User: The target is a cystatin domain-containing protein, and the binder is a nanobody.

Target sequence: MSGMPGGTSNARDADAETQSILDQVKSQAEEKAGKSFSQFVAKQVATQVVAGTNFFVKADIGNGEQVHVRIFRSLPPAQALSVHSIQTGKTASDPLVHF

Starting nanobody: QVQLVESGGGLVQAGGSLRLSCTASGYTSNIALLAWYRQAPGKERELVAAIANNGYIEYADSVKGRFTISRDNTKNTVSLQMDSLKPEDTAVYYCNAQRQRRGSISAKYFWGQGTQVTVSS

Predicted starting complex, target first:
Amino acid sequence: MSGMPGGTSNARDADAETQSILDQVKSQAEEKAGKSFSQFVAKQVATQVVAGTNFFVKADIGNGEQVHVRIFRSLPPAQALSVHSIQTGKTASDPLVHF
Amino acid sequence: QVQLVESGGGLVQAGGSLRLSCTASGYTSNIALLAWYRQAPGKERELVAAIANNGYIEYADSVKGRFTISRDNTKNTVSLQMDSLKPEDTAVYYCNAQRQRRGSISAKYFWGQGTQVTVSS
């Protein structure tokens, strides 16, 4: 892994654009988490510029549990979204950080 | 708008060297990443090397140790020193800039016209 934490934005409140990204990768995120999510609601997002964009998204999956999802968007024209990794067992108080 | 102009391509023998240069003009203050990509005939465009305004550097495995990316922020220039060139490095090389938009997770991408690099055996 050659990625470094430099260039990662501060976490900010998620928006509709972030939610759209989560909706597109829900199946991938569930597969990596090993469970289905009853909801998948973006709460916060941070970005990192690499060759493409890494999104670090704090998401509410229901029942007081949050996950932190790292999603990569490839460069145009593909702009393909893929889930790189997911951290489960989080709460709203866990800060969103680079992973 | 960001305009990118490449130079330095050409024909070179295997084992030789070339230095590519790309100058950015226009709205350059928010360029987060400058990169070199290449596209060989019949293949998809692939990353070669990238350098961010924060010092992040990435190389494709196929060029690591042979190519060196560098950036001169005073001239808004990114360069690619290509040493130990191989025939498989033959491609059109494209300069790319990624501009970070404030208040959005969107990025804008700008491409140069490309410069041909041909490595003969």

Where does the nanobody sit?

Model: It covers the target's strand residues V45, T47, V49, T53 and F55, helix residues E17, T18 and I21, and loops around A51 and P76. Numbering is sequential along each chain, not by an antibody scheme. However plausible, all structures and binding effects here are computed, not measured.

User: The first step combines E58F in CDR2 with Q100N and I105R in CDR3. E58 grazes target V50 and A51, Q100 grazes T47 and V49, and I105 nestles among E17, T18, I21, V45, T47 and F55. Does this variant enhance predicted binding?

Model: No, it reduces predicted binding, so the start remains the parent, the design that further mutations build on. No reliable pose emerges. Arginine may suit that largely nonpolar patch poorly, but no single mutation can be blamed.

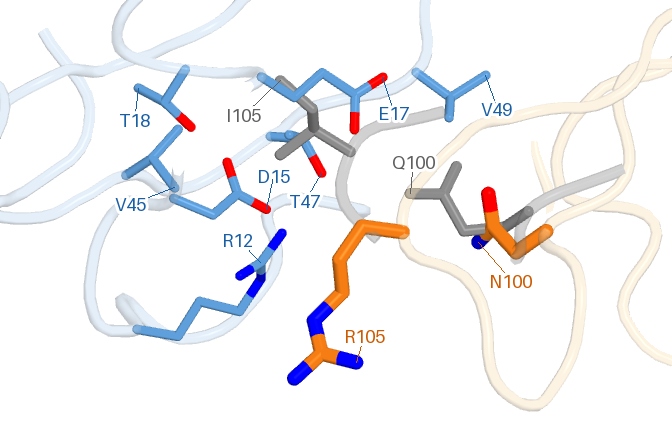
I105R and Q100N overlaid on the parent's pose near target E17, V45 and V49, with old side chains gray, new ones orange and target residues blue. Here and below, any dashes link polar atoms that lie close in one sampled model; the text counts only contacts that most of the models share.

User: L33, in CDR1, rests against target V49. Classify the predicted effect of L33T, with E58T and Q100S at those two glancing positions, as increased, decreased or unchanged binding.

Model: Decreased, and the parent stays. The pose is too uncertain to give contacts, though shortening leucine might leave target V49 less covered.

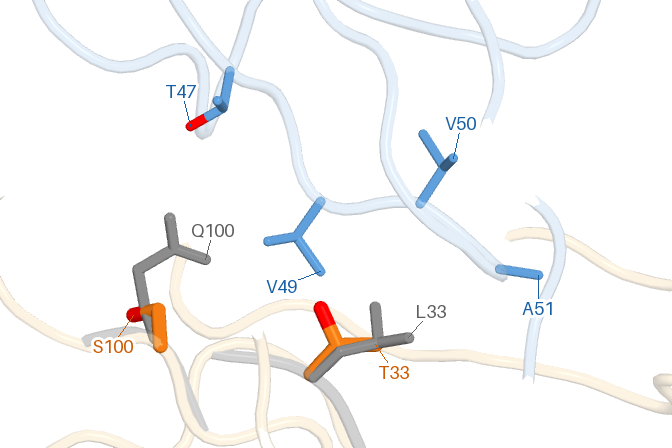
L33T and Q100S overlaid on the parent's pose near target T47, V49 and V50.

User: In CDR3, G103 skims target R12, A107 skims R73, and Y109 lies against P76. Would G103N, A107E and Y109F together hurt binding?

Model: No, they are predicted to help, and this becomes the parent. E107 forms a salt bridge with target R73 and a hydrogen bond to T53, while N103 and F109 keep their predecessors' contacts. Binder Y37 loses its packing against target L75, and binder S104 its hydrogen bond to E17. The new charge pair plausibly outweighs those losses, though its contribution is not isolated.

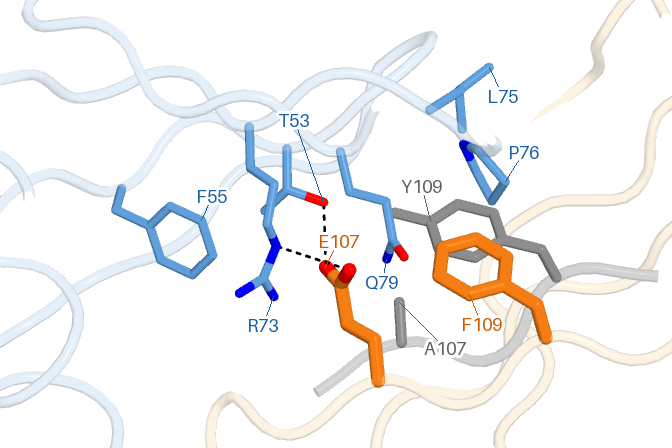
Y109F and A107E with target T53, R73 and P76.

User: S104 in CDR3 hydrogen-bonds through its backbone to target R12. Up, down or flat: how does S104K affect predicted binding?

Model: Down, so serine stays. Lysine keeps that bond, binder Q100 gains packing against target V49, and binder I105 gains a backbone hydrogen bond to R73. These contacts do not explain the decline.

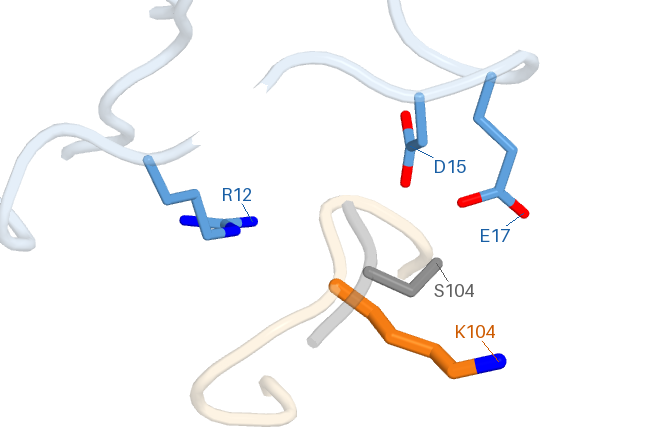
S104K with target R12, D15 and E17.

User: N54 in CDR2 touches target G6 and hydrogen-bonds to the backbone of V49. Is N54Y predicted to be better, worse or a tie?

Model: Better by a large margin, and it is carried forward. Tyrosine keeps the bond to target V49 and covers both G6 and G7, although binder Y37 loses a hydrogen bond to the backbone of target P76. Glycines leave their backbone exposed, which probably gives a flat ring a good surface to lie on.

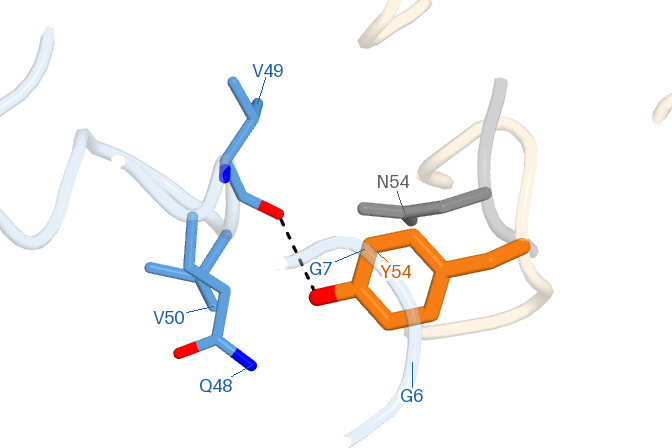
N54Y with target G6, G7 and V49.

User: I105 now contacts target E17, T18, V45, T47 and F55. Does I105H enhance binding?

Model: No, it is predicted to reduce it, so isoleucine stays. Histidine keeps most of the packing and hydrogen-bonds to target R12 and T18, with its backbone bonding to E17 and R73. Those bonds may not repay the cost of stripping water from a polar ring beside V45 and F55.

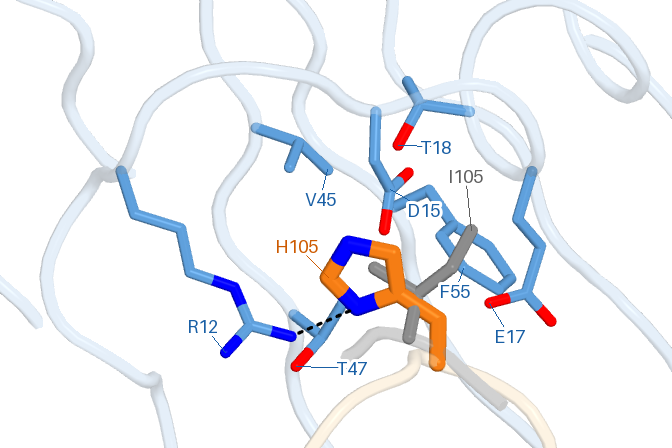
I105H with target R12, T18, V45 and F55.

User: Q98 in CDR3 hydrogen-bonds to target T53. With Q98M, is predicted binding increased, decreased or unchanged?

Model: Increased, and M98 joins the parent. It trades that bond for packing against target V49, and binder Y37 regains its bond to the P76 backbone. A flexible, nonpolar chain against valine seems worth more here than the polar contact.

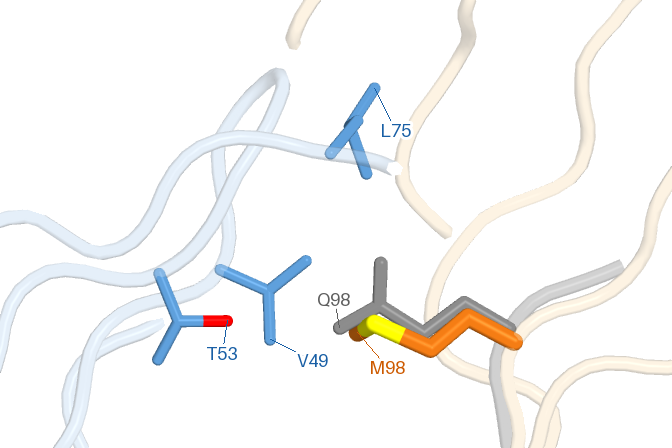
Q98M with target V49, T53 and L75.

User: Y54 holds the target's glycines and V49 backbone, I105 sits between helix and strands, and neighboring S106 hydrogen-bonds to target E17. Would Y54F, I105M and S106L hurt?

Model: Yes, they are predicted to hurt, and are dropped. F54 keeps only target G7, M105 loses T18 and I21 but gains a backbone bond to R73, and L106 merely leans on E17. Extra packing elsewhere against target P76 and R73 does not compensate. Losing the tyrosine hydroxyl or isoleucine's branched shape could be responsible; this step cannot separate the mutations.

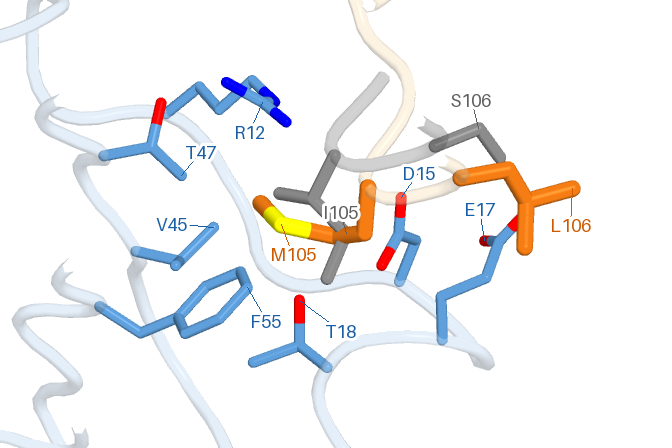
I105M and S106L with target E17, T18, V45 and F55.

User: I105V alone shortens the side chain in that patch between helix and strands. Is predicted binding up, down or flat?

Model: Flat, and the parent stays. Valine retains target E17, V45 and F55, gives up T18, I21 and T47, and adds a backbone hydrogen bond to R73. A smaller branched, nonpolar residue apparently suffices.

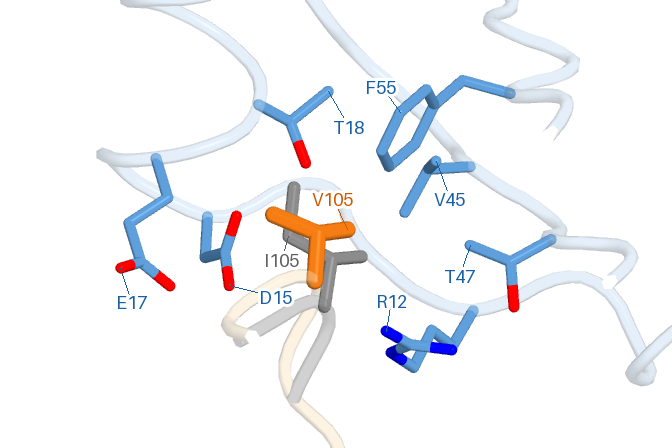
I105V with target E17, V45 and F55.

User: S104 now only brushes target R12 and E17, I105 occupies its patch, and E107 pairs with T53 and R73. Tag S104G, I105S and E107L together as better, worse or a tie.

Model: Far worse in the prediction, so none is kept. Only faint contacts remain: G104 with target T47, S105 with D15 and E17, and L107 with T53, F55 and R73. Removing the nonpolar packing and the salt bridge together probably leaves CDR3 poorly anchored, and glycine may loosen it further.

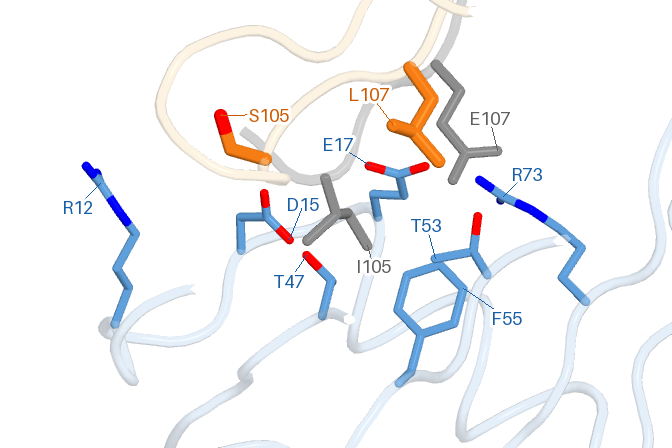
I105S and E107L with target E17, T53, F55 and R73.

User: S106 hydrogen-bonds to target E17. Does S106I enhance binding?

Model: No, predicted binding is about the same, and serine stays. Isoleucine packs against E17 instead; binder W111 gains contact with target P76, while binder I105 loses T47. The serine's bond appears dispensable.

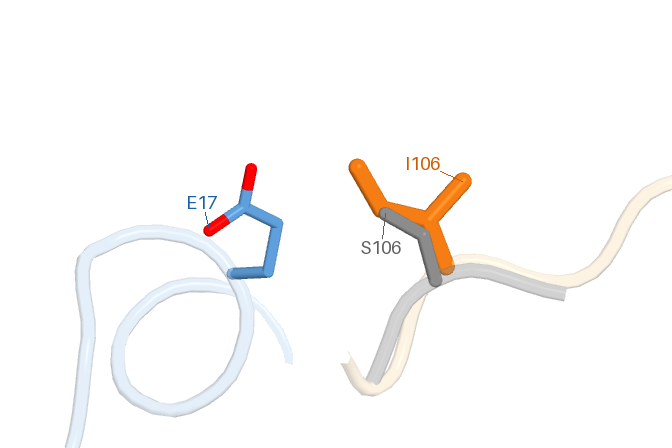
S106I with target E17.

User: In CDR3, Q100 lightly touches target T47, V49 and T53, R102 grazes R12, and I105 fills its usual patch. How would you classify Q100M, R102S and I105V together: increased, decreased or unchanged binding?

Model: Increased, as predicted for the trio, which now enters the parent. M100 settles against target T47 and T53, while S102 only skims S9 and R12. V105 contacts E17, I21, V45 and F55 and bonds through its backbone to R73. Binder Y37 loses its bond to target P76. Since I105V alone is neutral, the gain probably involves methionine's packing, removal of a positive charge near target R12, or both.

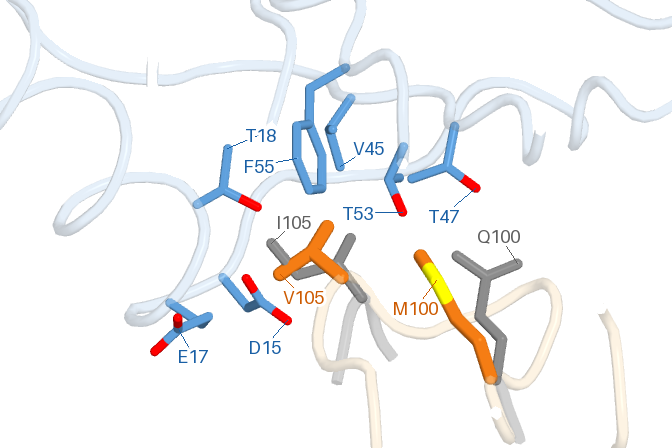
I105V and Q100M with target V45, T47, T53 and F55.

User: E58 now rests on target A51. Up, down or flat: what does E58H do to predicted binding?

Model: Flat, so glutamate stays. Histidine rests on A51 too, suggesting that this contact does not need a negative charge.

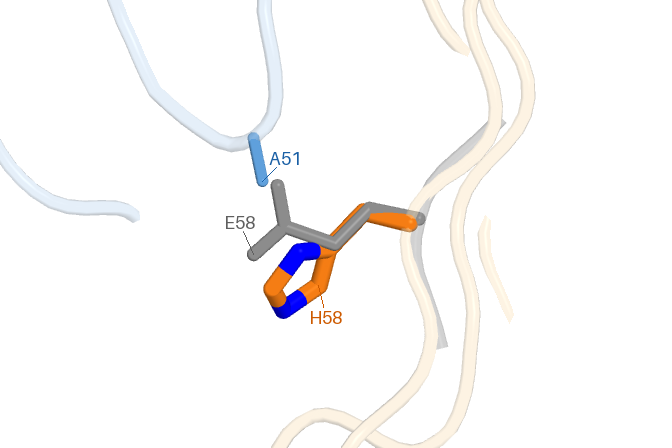
E58H with target A51.

User: A32 in CDR1 sits against target V49. Is A32L better, worse or a tie?

Model: A predicted tie, leaving the parent unchanged. Leucine still meets V49, so the added bulk seems to offer little. Elsewhere, binder S104 and the V105 backbone gain hydrogen bonds to target D15, and V105 picks up T47 while losing I21 and R73.

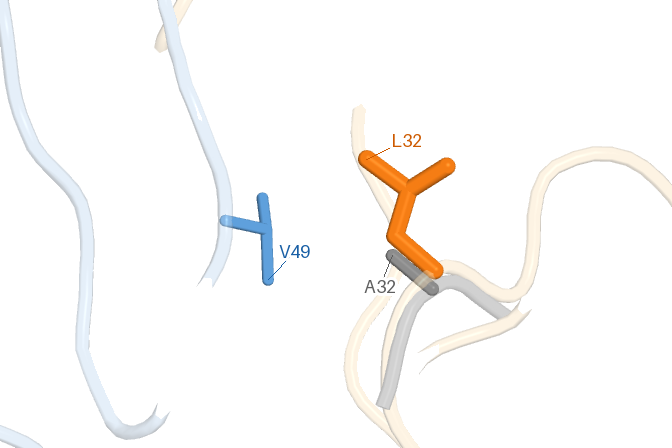
A32L with target V49.

User: A32 contacts target V49, E58 contacts A51, and S106 now just grazes E17 and R73. Would combining A32R, E58H and S106I hurt?

Model: Yes, it is predicted to hurt badly, and the parent stays. The pose shifts: R32 still meets target V49, H58 hardly reaches A51, and I106 lands on P76. Binder L33 loses target L75, Y54 loses its bond to V49, and M98 its packing there, despite new contacts from binder Y37, A52 and Y56. E58H and S106I are each neutral in earlier steps, so suspicion falls on a long, charged arginine beside nonpolar V49, though the combination may matter.

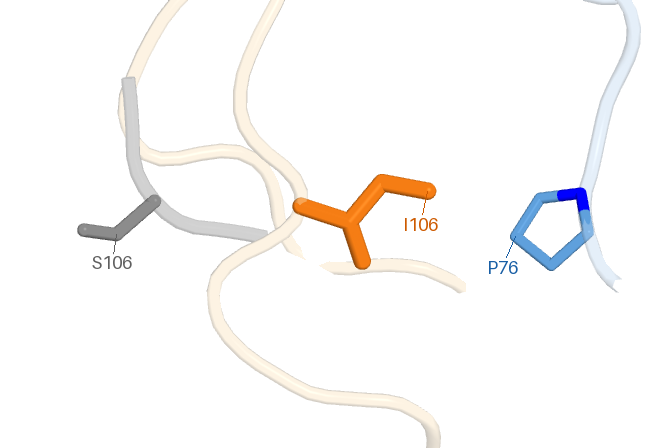
S106I near target P76, with the parent overlaid on the new pose.

User: With S106 only grazing target E17 and R73 in this parent, does S106I alone enhance binding?

Model: No, predicted binding is essentially unaltered, so serine remains. Isoleucine lies against target E17, while binder M100 loses its packing on T47. This mutation alone therefore seems unable to explain the previous step's drop.

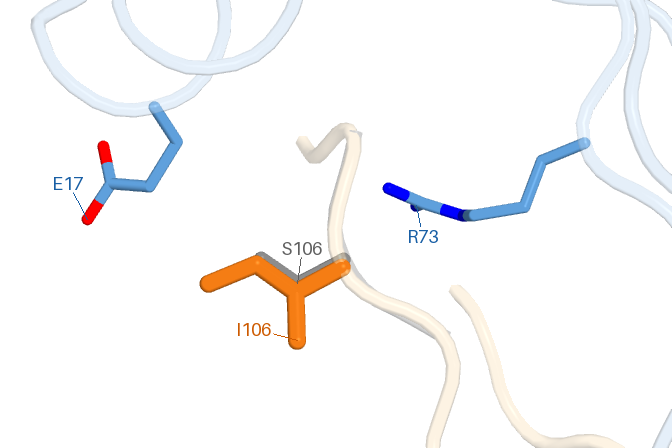
S106I with target E17 and R73.

User: Which design is best overall?

Model: The one carrying N54Y, Q98M, Q100M, R102S, G103N, I105V, A107E and Y109F. It is predicted to bind far better than the start, with a confidently modelled interface.

Final sequence: QVQLVESGGGLVQAGGSLRLSCTASGYTSNIALLAWYRQAPGKERELVAAIANYGYIEYADSVKGRFTISRDNTKNTVSLQMDSLKPEDTAVYYCNAMRMRSNSVSEKFFWGQGTQVTVSS

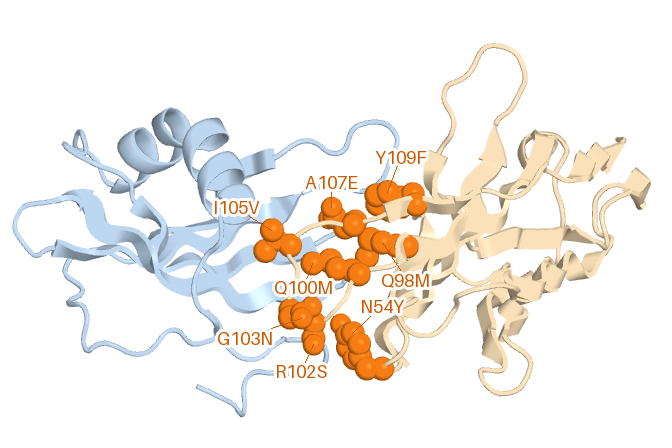
The final complex, with the target pale blue, the binder pale orange and side chains that differ from the start as orange spheres.

User: What does this target want from a binder?

Model: The predictions favor tyrosine at binder position 54, covering target G6 and G7 and bonding to the V49 backbone, and methionine at 98 against V49. Position 105 suits a branched, nonpolar residue, isoleucine or valine, against target V45 and F55. Glutamate at 107 facing target R73 and methionine at 100 over T47 and T53 also look favorable, though both arrive with other mutations. Positions 58 and 106 tolerate histidine and isoleucine respectively, without benefit.

The predictions disfavor lysine at 104 and histidine at 105, despite added hydrogen bonds. With less certainty, since the evidence comes from combinations, they also argue against other polar residues at 105, removing the charge at 107, and replacing the nonpolar side chains at 32 and 33 with charged or polar ones beside target V49.